Mutations in a minibinder designed against an Acinetobacter gerneri Rha family transcriptional regulator

Target sequence: MPKYSRWDDRITFSSLDIAALINKDHKHVKRDIRLIMTNNCVKELEKYKGVYLDKYKRKQSMYLLNTNLIKLLKQHYQRRSPEVSNLIAEHMMTVYKAHNEDIERKVNKFFEMWEPGCK

Starting binder, 70 residues: ESEDLEILRAELSPEQYASALRILEEPPPQLAEMARRSGAEEYENFPPPSEDEIRRYAELILARLRRRRQ

This is the structural model for those sequences.
Amino acid sequence: MPKYSRWDDRITFSSLDIAALINKDHKHVKRDIRLIMTNNCVKELEKYKGVYLDKYKRKQSMYLLNTNLIKLLKQHYQRRSPEVSNLIAEHMMTVYKAHNEDIERKVNKFFEMWEPGCK
Amino acid sequence: ESEDLEILRAELSPEQYASALRILEEPPPQLAEMARRSGAEEYENFPPPSEDEIRRYAELILARLRRRRQ
């Protein structure tokens, strides 16, 4: 499992995706996240807030969790709903894999820019 | 500036190095998706690349440059 690092803010997990993943109302997932932040004395709540456009192009709020917060959310569901906790773990692994693959994509993009016809 | 980036700078032209940094600083997939969902500039101030990202990126570029120069 990846360890929390102050440098992992570039890896995030949206409350909207989590709600869809675990088949739970997004407003209830947001409530669970707020509870976890309060219970663990998480500061600077505004830094985890994000927005998205709904199907009517209206701005709606969501949370963007870092590695530490999604681990706490996973733990929150572990006792009563271990299958939900497992879905969150699988989602974390998918996101980490995509992040690692993105580094390779960037290397390829650099060489595509500079290899063909590069001076 | 990290030691990995200093090594990379020595191997690239100034223009190549500038574009390598610009590409490295592109937001990760999840943040890029969030920016798209928000309808634009909500996420203009993305967090900087991590030290591990920088190291892996520079190492991959240098390895490929070395292979081409043999």
């Amino acid at each position: 499992m990846p360890k929390y690092s102050r440098w992992d803010d570039r890896i995030t997990f949206s409350s909207l995706d989590i709600a869809a993943l675990i088949n739970k109302d997004h407003k209830h997932v947001k409530r669970d996240i707020r509870l976890i932040m309060t219970n663990n004395c998480v500061k600077e709540l505004e830094k985890y807030k994000g927005v998205y456009l709904d199907k009517y192009k209206r701005k709606q709020s969501m949370y963007l969790l870092n590695t530490n917060l999604i681990k706490l959310l996973k733990q929150h569901y572990q006792r009563r709903s271990p299958e939900v906790s497992n879905l969150i773990a699988e989602h974390m692994m998918t996101v980490y894999k995509a992040h690692n693959e993105d580094i390779e994509r960037k290397v390829n993009k650099f060489f595509e820019m500079w290899e063909p016809g590069c001076k | 500036e990290s030691e990995d980036l200093e090594i990379l700078r020595a191997e690239l032209s100034p223009e190549q190095y500038a574009s390598a940094l610009r590409i490295l600083e592109e937001p990760p997939p999840q943040l890029a998706e969030m920016a798209r969902r928000s309808g634009a500039e909500e996420y203009e101030n993305f967090p900087p690349p991590s030290e591990d990202e920088i190291r892996r990126y520079a190492e991959l570029i240098l390895a490929r440059l070395r292979r081409r120069r043999q």

The site has two main parts. One is a long target helix carrying H99, D102, I103, K106, V107, F110, F111 and W114, mainly contacted by binder helices 2 and 4. The other comprises the target loop around W7 and R10 and a nearby surface including S14, D17 and V51 to L53, met by binder helix 3 and its flanking loops. All structures and outcomes here are computed, and no affinity has been measured.

The first trial is E15I/S19W, in helix 2. Both original residues pack on target W114, and S19 also hydrogen-bonds to it. Predicted binding falls sharply. The variant cannot be placed reliably on the target. A bulky tryptophan may crowd W114, but the two mutations are not tested separately.

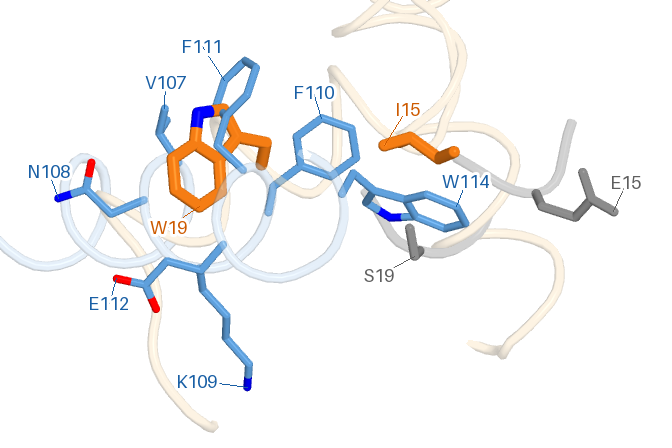
E15I/S19W overlaid on the earlier pose near target F110 and W114, with old side chains gray, new ones orange and target residues blue. Throughout, dashed lines are the polar contacts of just the one model drawn; the text follows the consensus of the predictions, so the two can differ.

Trial 2 is P29R/Y43D. P29, in helix 3, packs on target D102, while loop residue Y43 has no consistent contact. Relative to the starting design, the predicted interaction is stronger, and both mutations are kept. R29 makes a backbone hydrogen bond to D102 and packs on target R105 despite their like charges, and binder L31 and M34 gain contact with target W7. D43 makes no stable contact, although an indirect contribution remains possible.

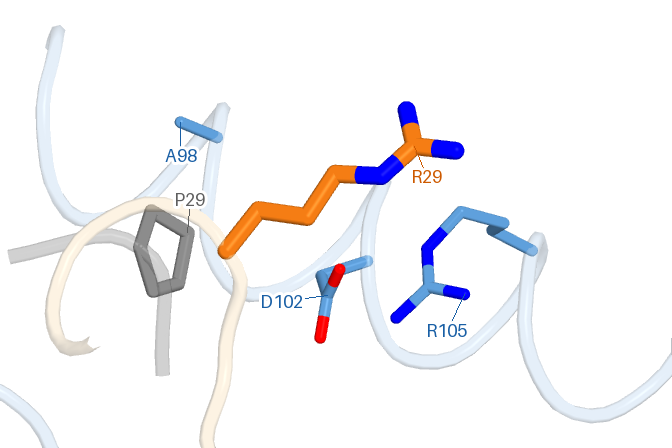
P29R with target A98, D102 and R105.

Trial 3 is E53Y, in helix 4. E53 forms salt bridges with target R10 and K106 and packs on H99 and I103. The variant should bind less tightly than the best design so far and is dropped. Y53 hydrogen-bonds to D102 and K106, but both salt bridges disappear, as do several contacts with target W7. Neutral hydrogen bonds appear to be a poor substitute for a carboxylate between two basic residues.

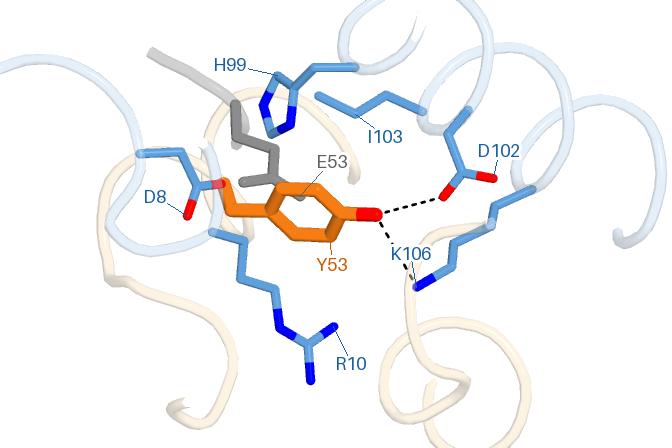
E53Y with target R10, H99, D102, I103 and K106.

Trial 4, R29K, replaces the arginine that contacts target D102 and R105. The variant is predicted to bind about as well as its parent, so R29 stays. K29 still packs on R105 but lacks the backbone hydrogen bond to D102, suggesting that this bond matters little.

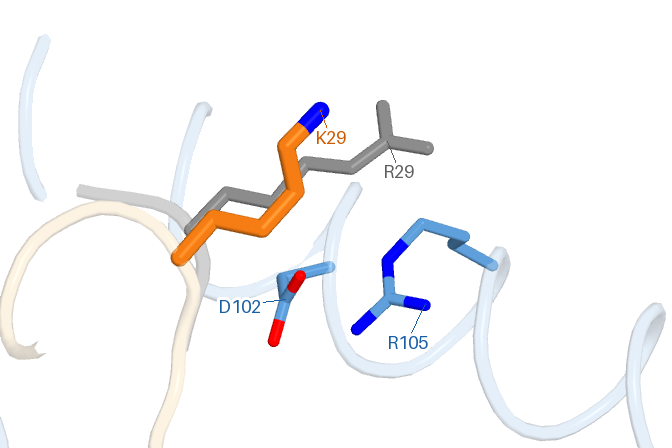
R29K with target D102 and R105.

Trial 5, A35G, removes a helix 3 methyl group that rests on target W7. The modelled interface stays about as strong, and A35 is retained. G35 only grazes W7, so this small contact seems dispensable.

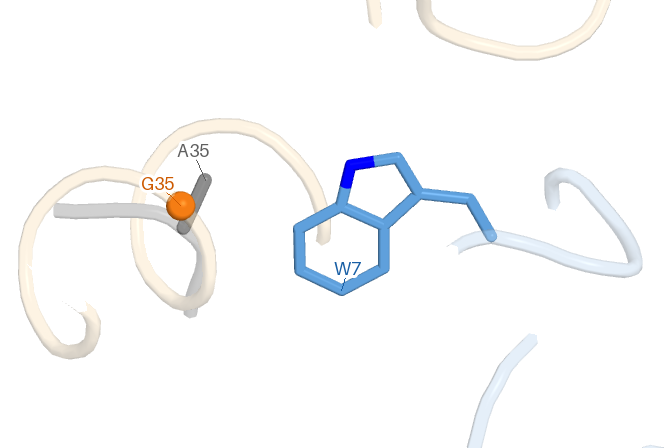
A35G with target W7.

Trial 6 is E26D/L31A. Loop residue E26 makes backbone hydrogen bonds to target R10 and K106 and a salt bridge with K109, while L31 in helix 3 packs on W7 and R10. Predicted binding is much worse, and neither mutation is kept. No reliable binding geometry emerges. The shorter aspartate may fail to reach K109, or alanine may leave a gap against W7.

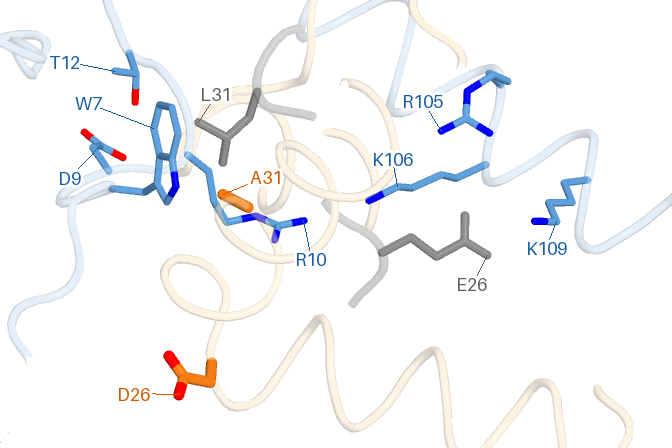
E26D/L31A overlaid on the earlier pose near target W7, R10, K106 and K109.

Trial 7 is R37H/P47N. R37, in helix 3, forms a salt bridge with target D17, and loop residue P47 packs on W7, D9 and R10. Computed binding decreases, and the pair is discarded. H37 loses the salt bridge and only brushes target L53, while N47 keeps its backbone hydrogen bond and packing with R10 but leaves W7 and D9. Either loss could explain the decline.

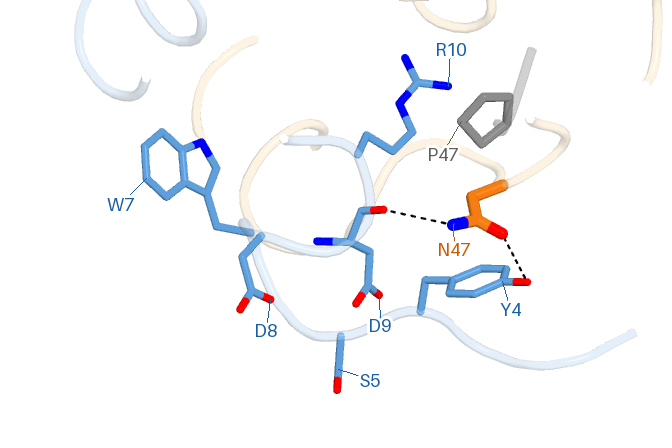
P47N with target W7, D9 and R10.

Trial 8 is S38H, in helix 3, where the serine makes only glancing contact with target residues including V51, Y52 and M62. The predicted interaction is stronger than in the best design so far, and H38 is carried forward. It hydrogen-bonds to target S14, packs on L16, Y52 and M62, and forms a backbone-to-backbone hydrogen bond with L53. The imidazole probably fills space that serine leaves empty while also supplying a polar partner.

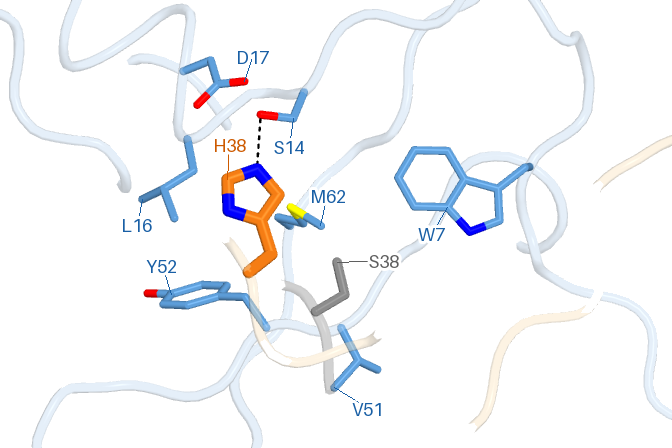
S38H with target S14, L16, Y52 and M62.

Trial 9, E53M, replaces the glutamate bridging target R10 and K106. This binder should hold the target less tightly, so E53 remains. M53 packs on R10, I103 and K106 but cannot form salt bridges. Together with E53Y, this points to negative charge as the useful property here.

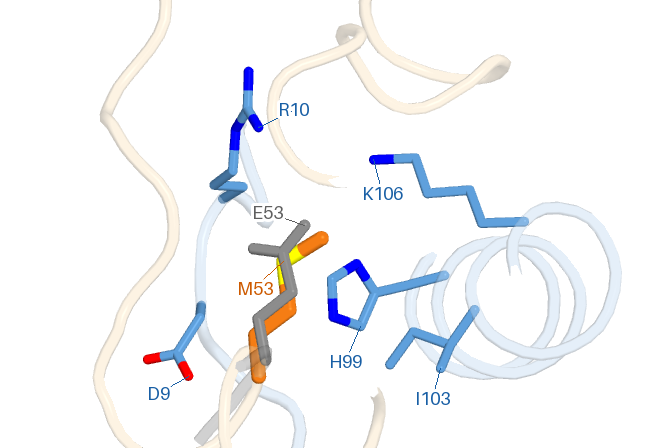
E53M with target R10, I103 and K106.

Trial 10 is Q30P, near the start of helix 3. Q30 hydrogen-bonds to the backbone of target T12 and packs on V95. The variant is predicted to be the stronger binder and becomes the best design so far. P30 packs on A98, H99 and D102, and binder P28 gains contact with H99. Proline is well tolerated in the first turn of a helix, and its rigid ring may seat this segment against the target.

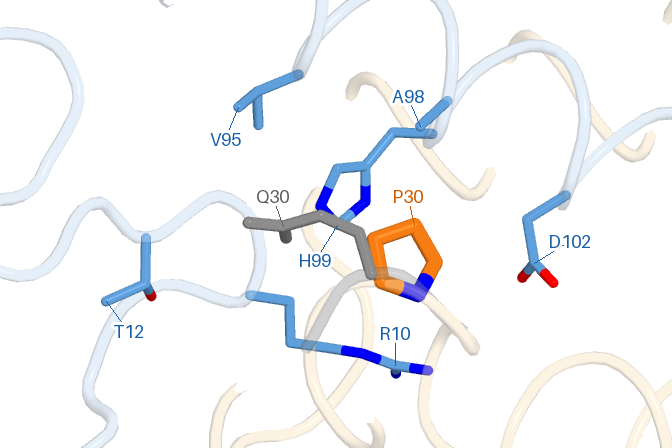
Q30P with target T12, V95, A98, H99 and D102.

Trial 11 is L31E/L60M. L31 packs on target W7 and R10, and L60, in helix 4, on V107. The modelled interface becomes far weaker, and the pair is dropped. The binder shifts, E31 finds no lasting contact, and binder L24 and E26 lose their backbone hydrogen bonds to R10. M60 keeps V107 and adds E104, so a charge replacing hydrophobic packing at position 31 is the likelier cause, though it is not isolated.

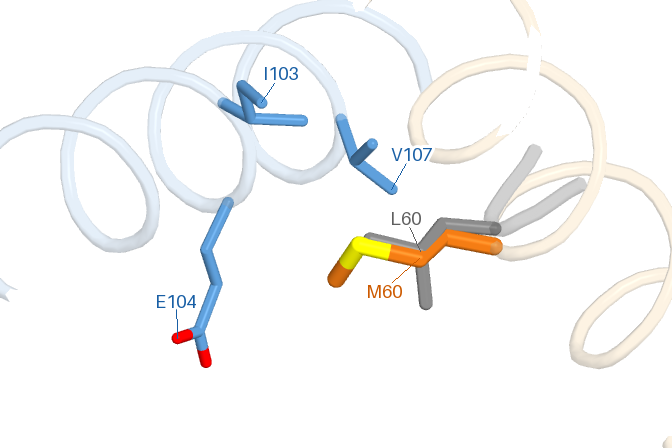
L60M with target I103, E104 and V107.

Trial 12 is N45D/Y57F. Loop residue N45 lightly touches target Y4 and S5, and Y57, in helix 4, packs on I103, K106 and V107. Predicted binding holds roughly steady, and neither mutation is adopted. D45 makes a backbone hydrogen bond to S5, while F57 keeps K106 and V107. The tyrosine hydroxyl seems unnecessary, unless the two mutations offset each other.

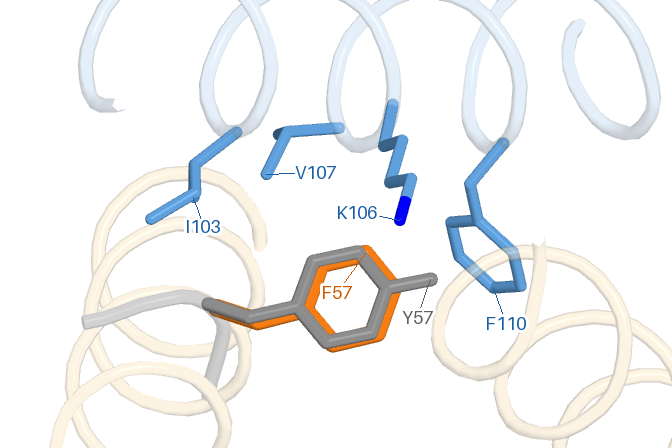
Y57F with target I103, K106, V107 and F110.

Trial 13, A20Y, enlarges a helix 2 residue that packs on target F110. Computed binding declines, and A20 stays. Y20 still packs on F110, while binder H38 loses its packing on target S14 and R56 its hydrogen bond to N100. The ring may nudge the binder out of position, but the local contacts offer no clear explanation.

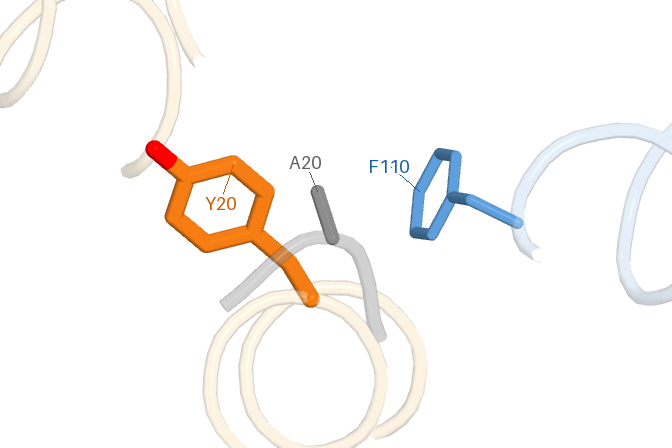
A20Y with target F110.

Trial 14 is P28Q/R29E. Loop residue P28 packs on target R10 and H99, and R29 contacts D102 and R105. Against the best design so far, the predicted interaction is weaker, and both mutations are discarded. Q28 scarcely reaches the target, and E29 keeps the backbone hydrogen bond to D102 without pairing with R105. Lost packing at either position may be responsible.

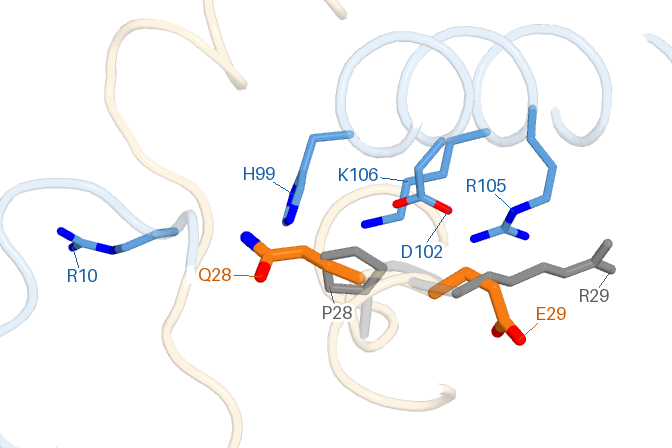
P28Q/R29E with target R10, H99, D102 and R105.

Trial 15 is Q16Y, in helix 2, where glutamine packs on target F110 and W114. The variant should bind about as tightly as its parent and is not adopted. Y16 keeps both contacts, reaches C118 and K119, and hydrogen-bonds to the backbone of E115. Binder E15 and S19 lose their packing on W114, which may cancel these gains.

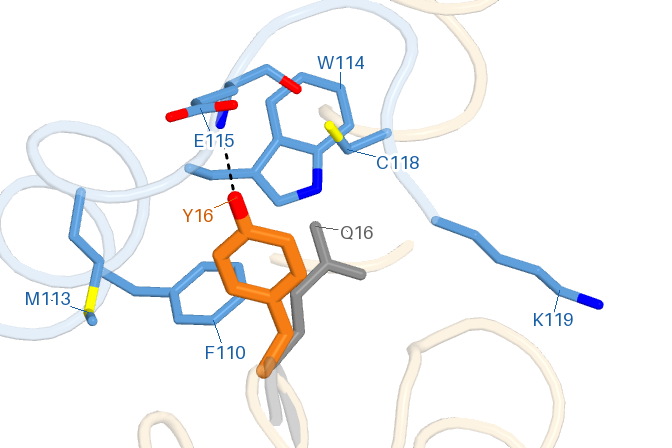
Q16Y with target F110, W114, E115, C118 and K119.

Trial 16 is E26D/Y57E. E26 contacts target R10, K106 and K109, and Y57 lies on I103, K106 and V107. The variant is predicted to be a far weaker binder and is dropped. Its position on the target is unresolved. Glutamate plausibly suits the hydrophobic I103 and V107 poorly, but E26D also appears in trial 6 and could contribute to both results.

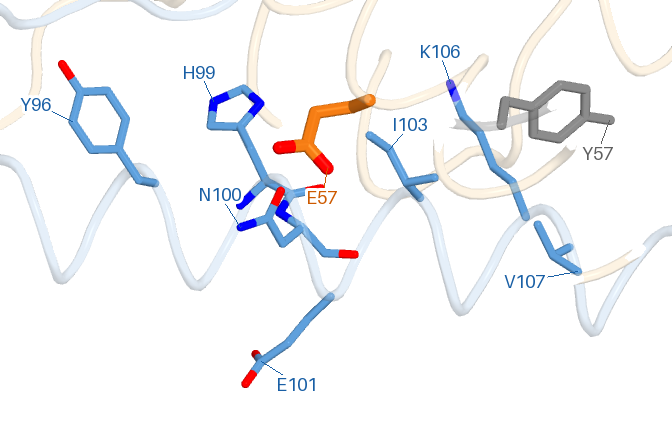
Y57E overlaid on the earlier pose near target I103, K106 and V107.

Trial 17, P48D, changes a loop residue in marginal contact with target R10. The modelled interface is essentially as strong as before, and P48 is retained. D48 remains on the fringe of R10 and forms no salt bridge, so proximity to a positive charge is apparently not enough.

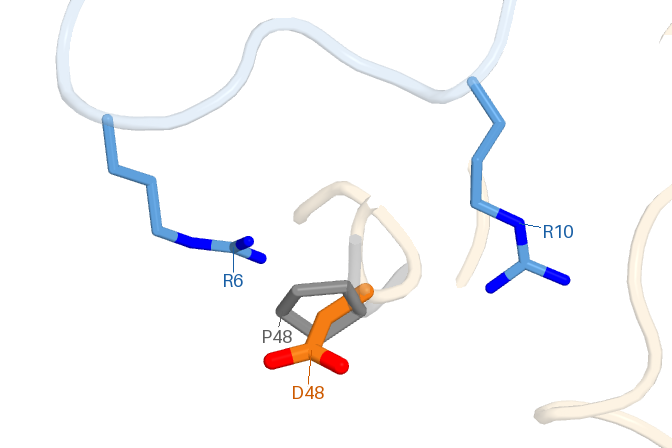
P48D with target R6 and R10.

Trial 18 is R29W/R56L. R29 contacts target D102 and R105, while R56, in helix 4, hydrogen-bonds to N100 and packs on I103. Predicted binding worsens, and neither mutation is kept. W29 packs on D102 but leaves R105, and L56 keeps I103 but cannot hydrogen-bond to N100. Either lost contact may matter.

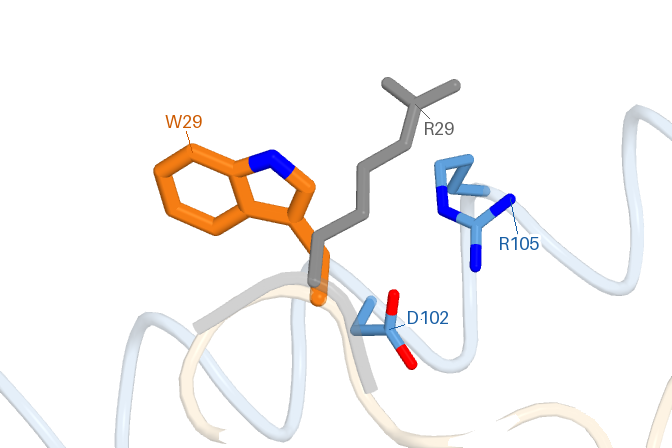
R29W with target D102 and R105.

The best design overall is that of trial 10, which carries P29R/Q30P/S38H/Y43D. It has a confidently modelled interface and is predicted to bind far better than the starting design.

Final binder: ESEDLEILRAELSPEQYASALRILEEPPRPLAEMARRHGAEEDENFPPPSEDEIRRYAELILARLRRRRQ

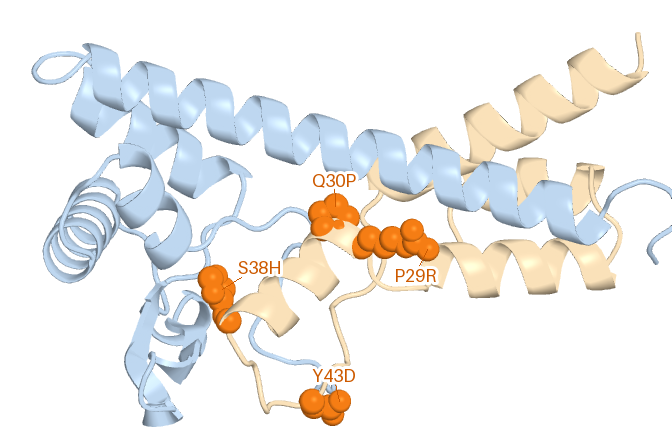
The final complex, with the target pale blue, the binder pale orange and the side chains that differ from the start as orange spheres.

For this target, the predictions favor nonpolar packing along its long helix, with binder A20 and I23 on F110 and Y57, L60 and I61 around V107. Among the binder positions tested singly, they favor a small residue at 20, proline at 30 against target A98 and H99, histidine at 38 between target S14 and Y52, and glutamate at 53 to pair with target R10 and K106. Arginine and lysine serve about equally at 29, beside target R105.

Evidence from paired mutations is less certain, but supports keeping binder P28, L31 and P47 against the target's W7 to R10 loop, an aromatic ring at 57, and the salt bridges from binder E26 to target K109 and binder R37 to target D17. The predictions argue against removing the charge at 53 or adding bulk at 20 and, more tentatively, against tryptophan at 19, aspartate at 26, or glutamate at the packing positions 31 and 57.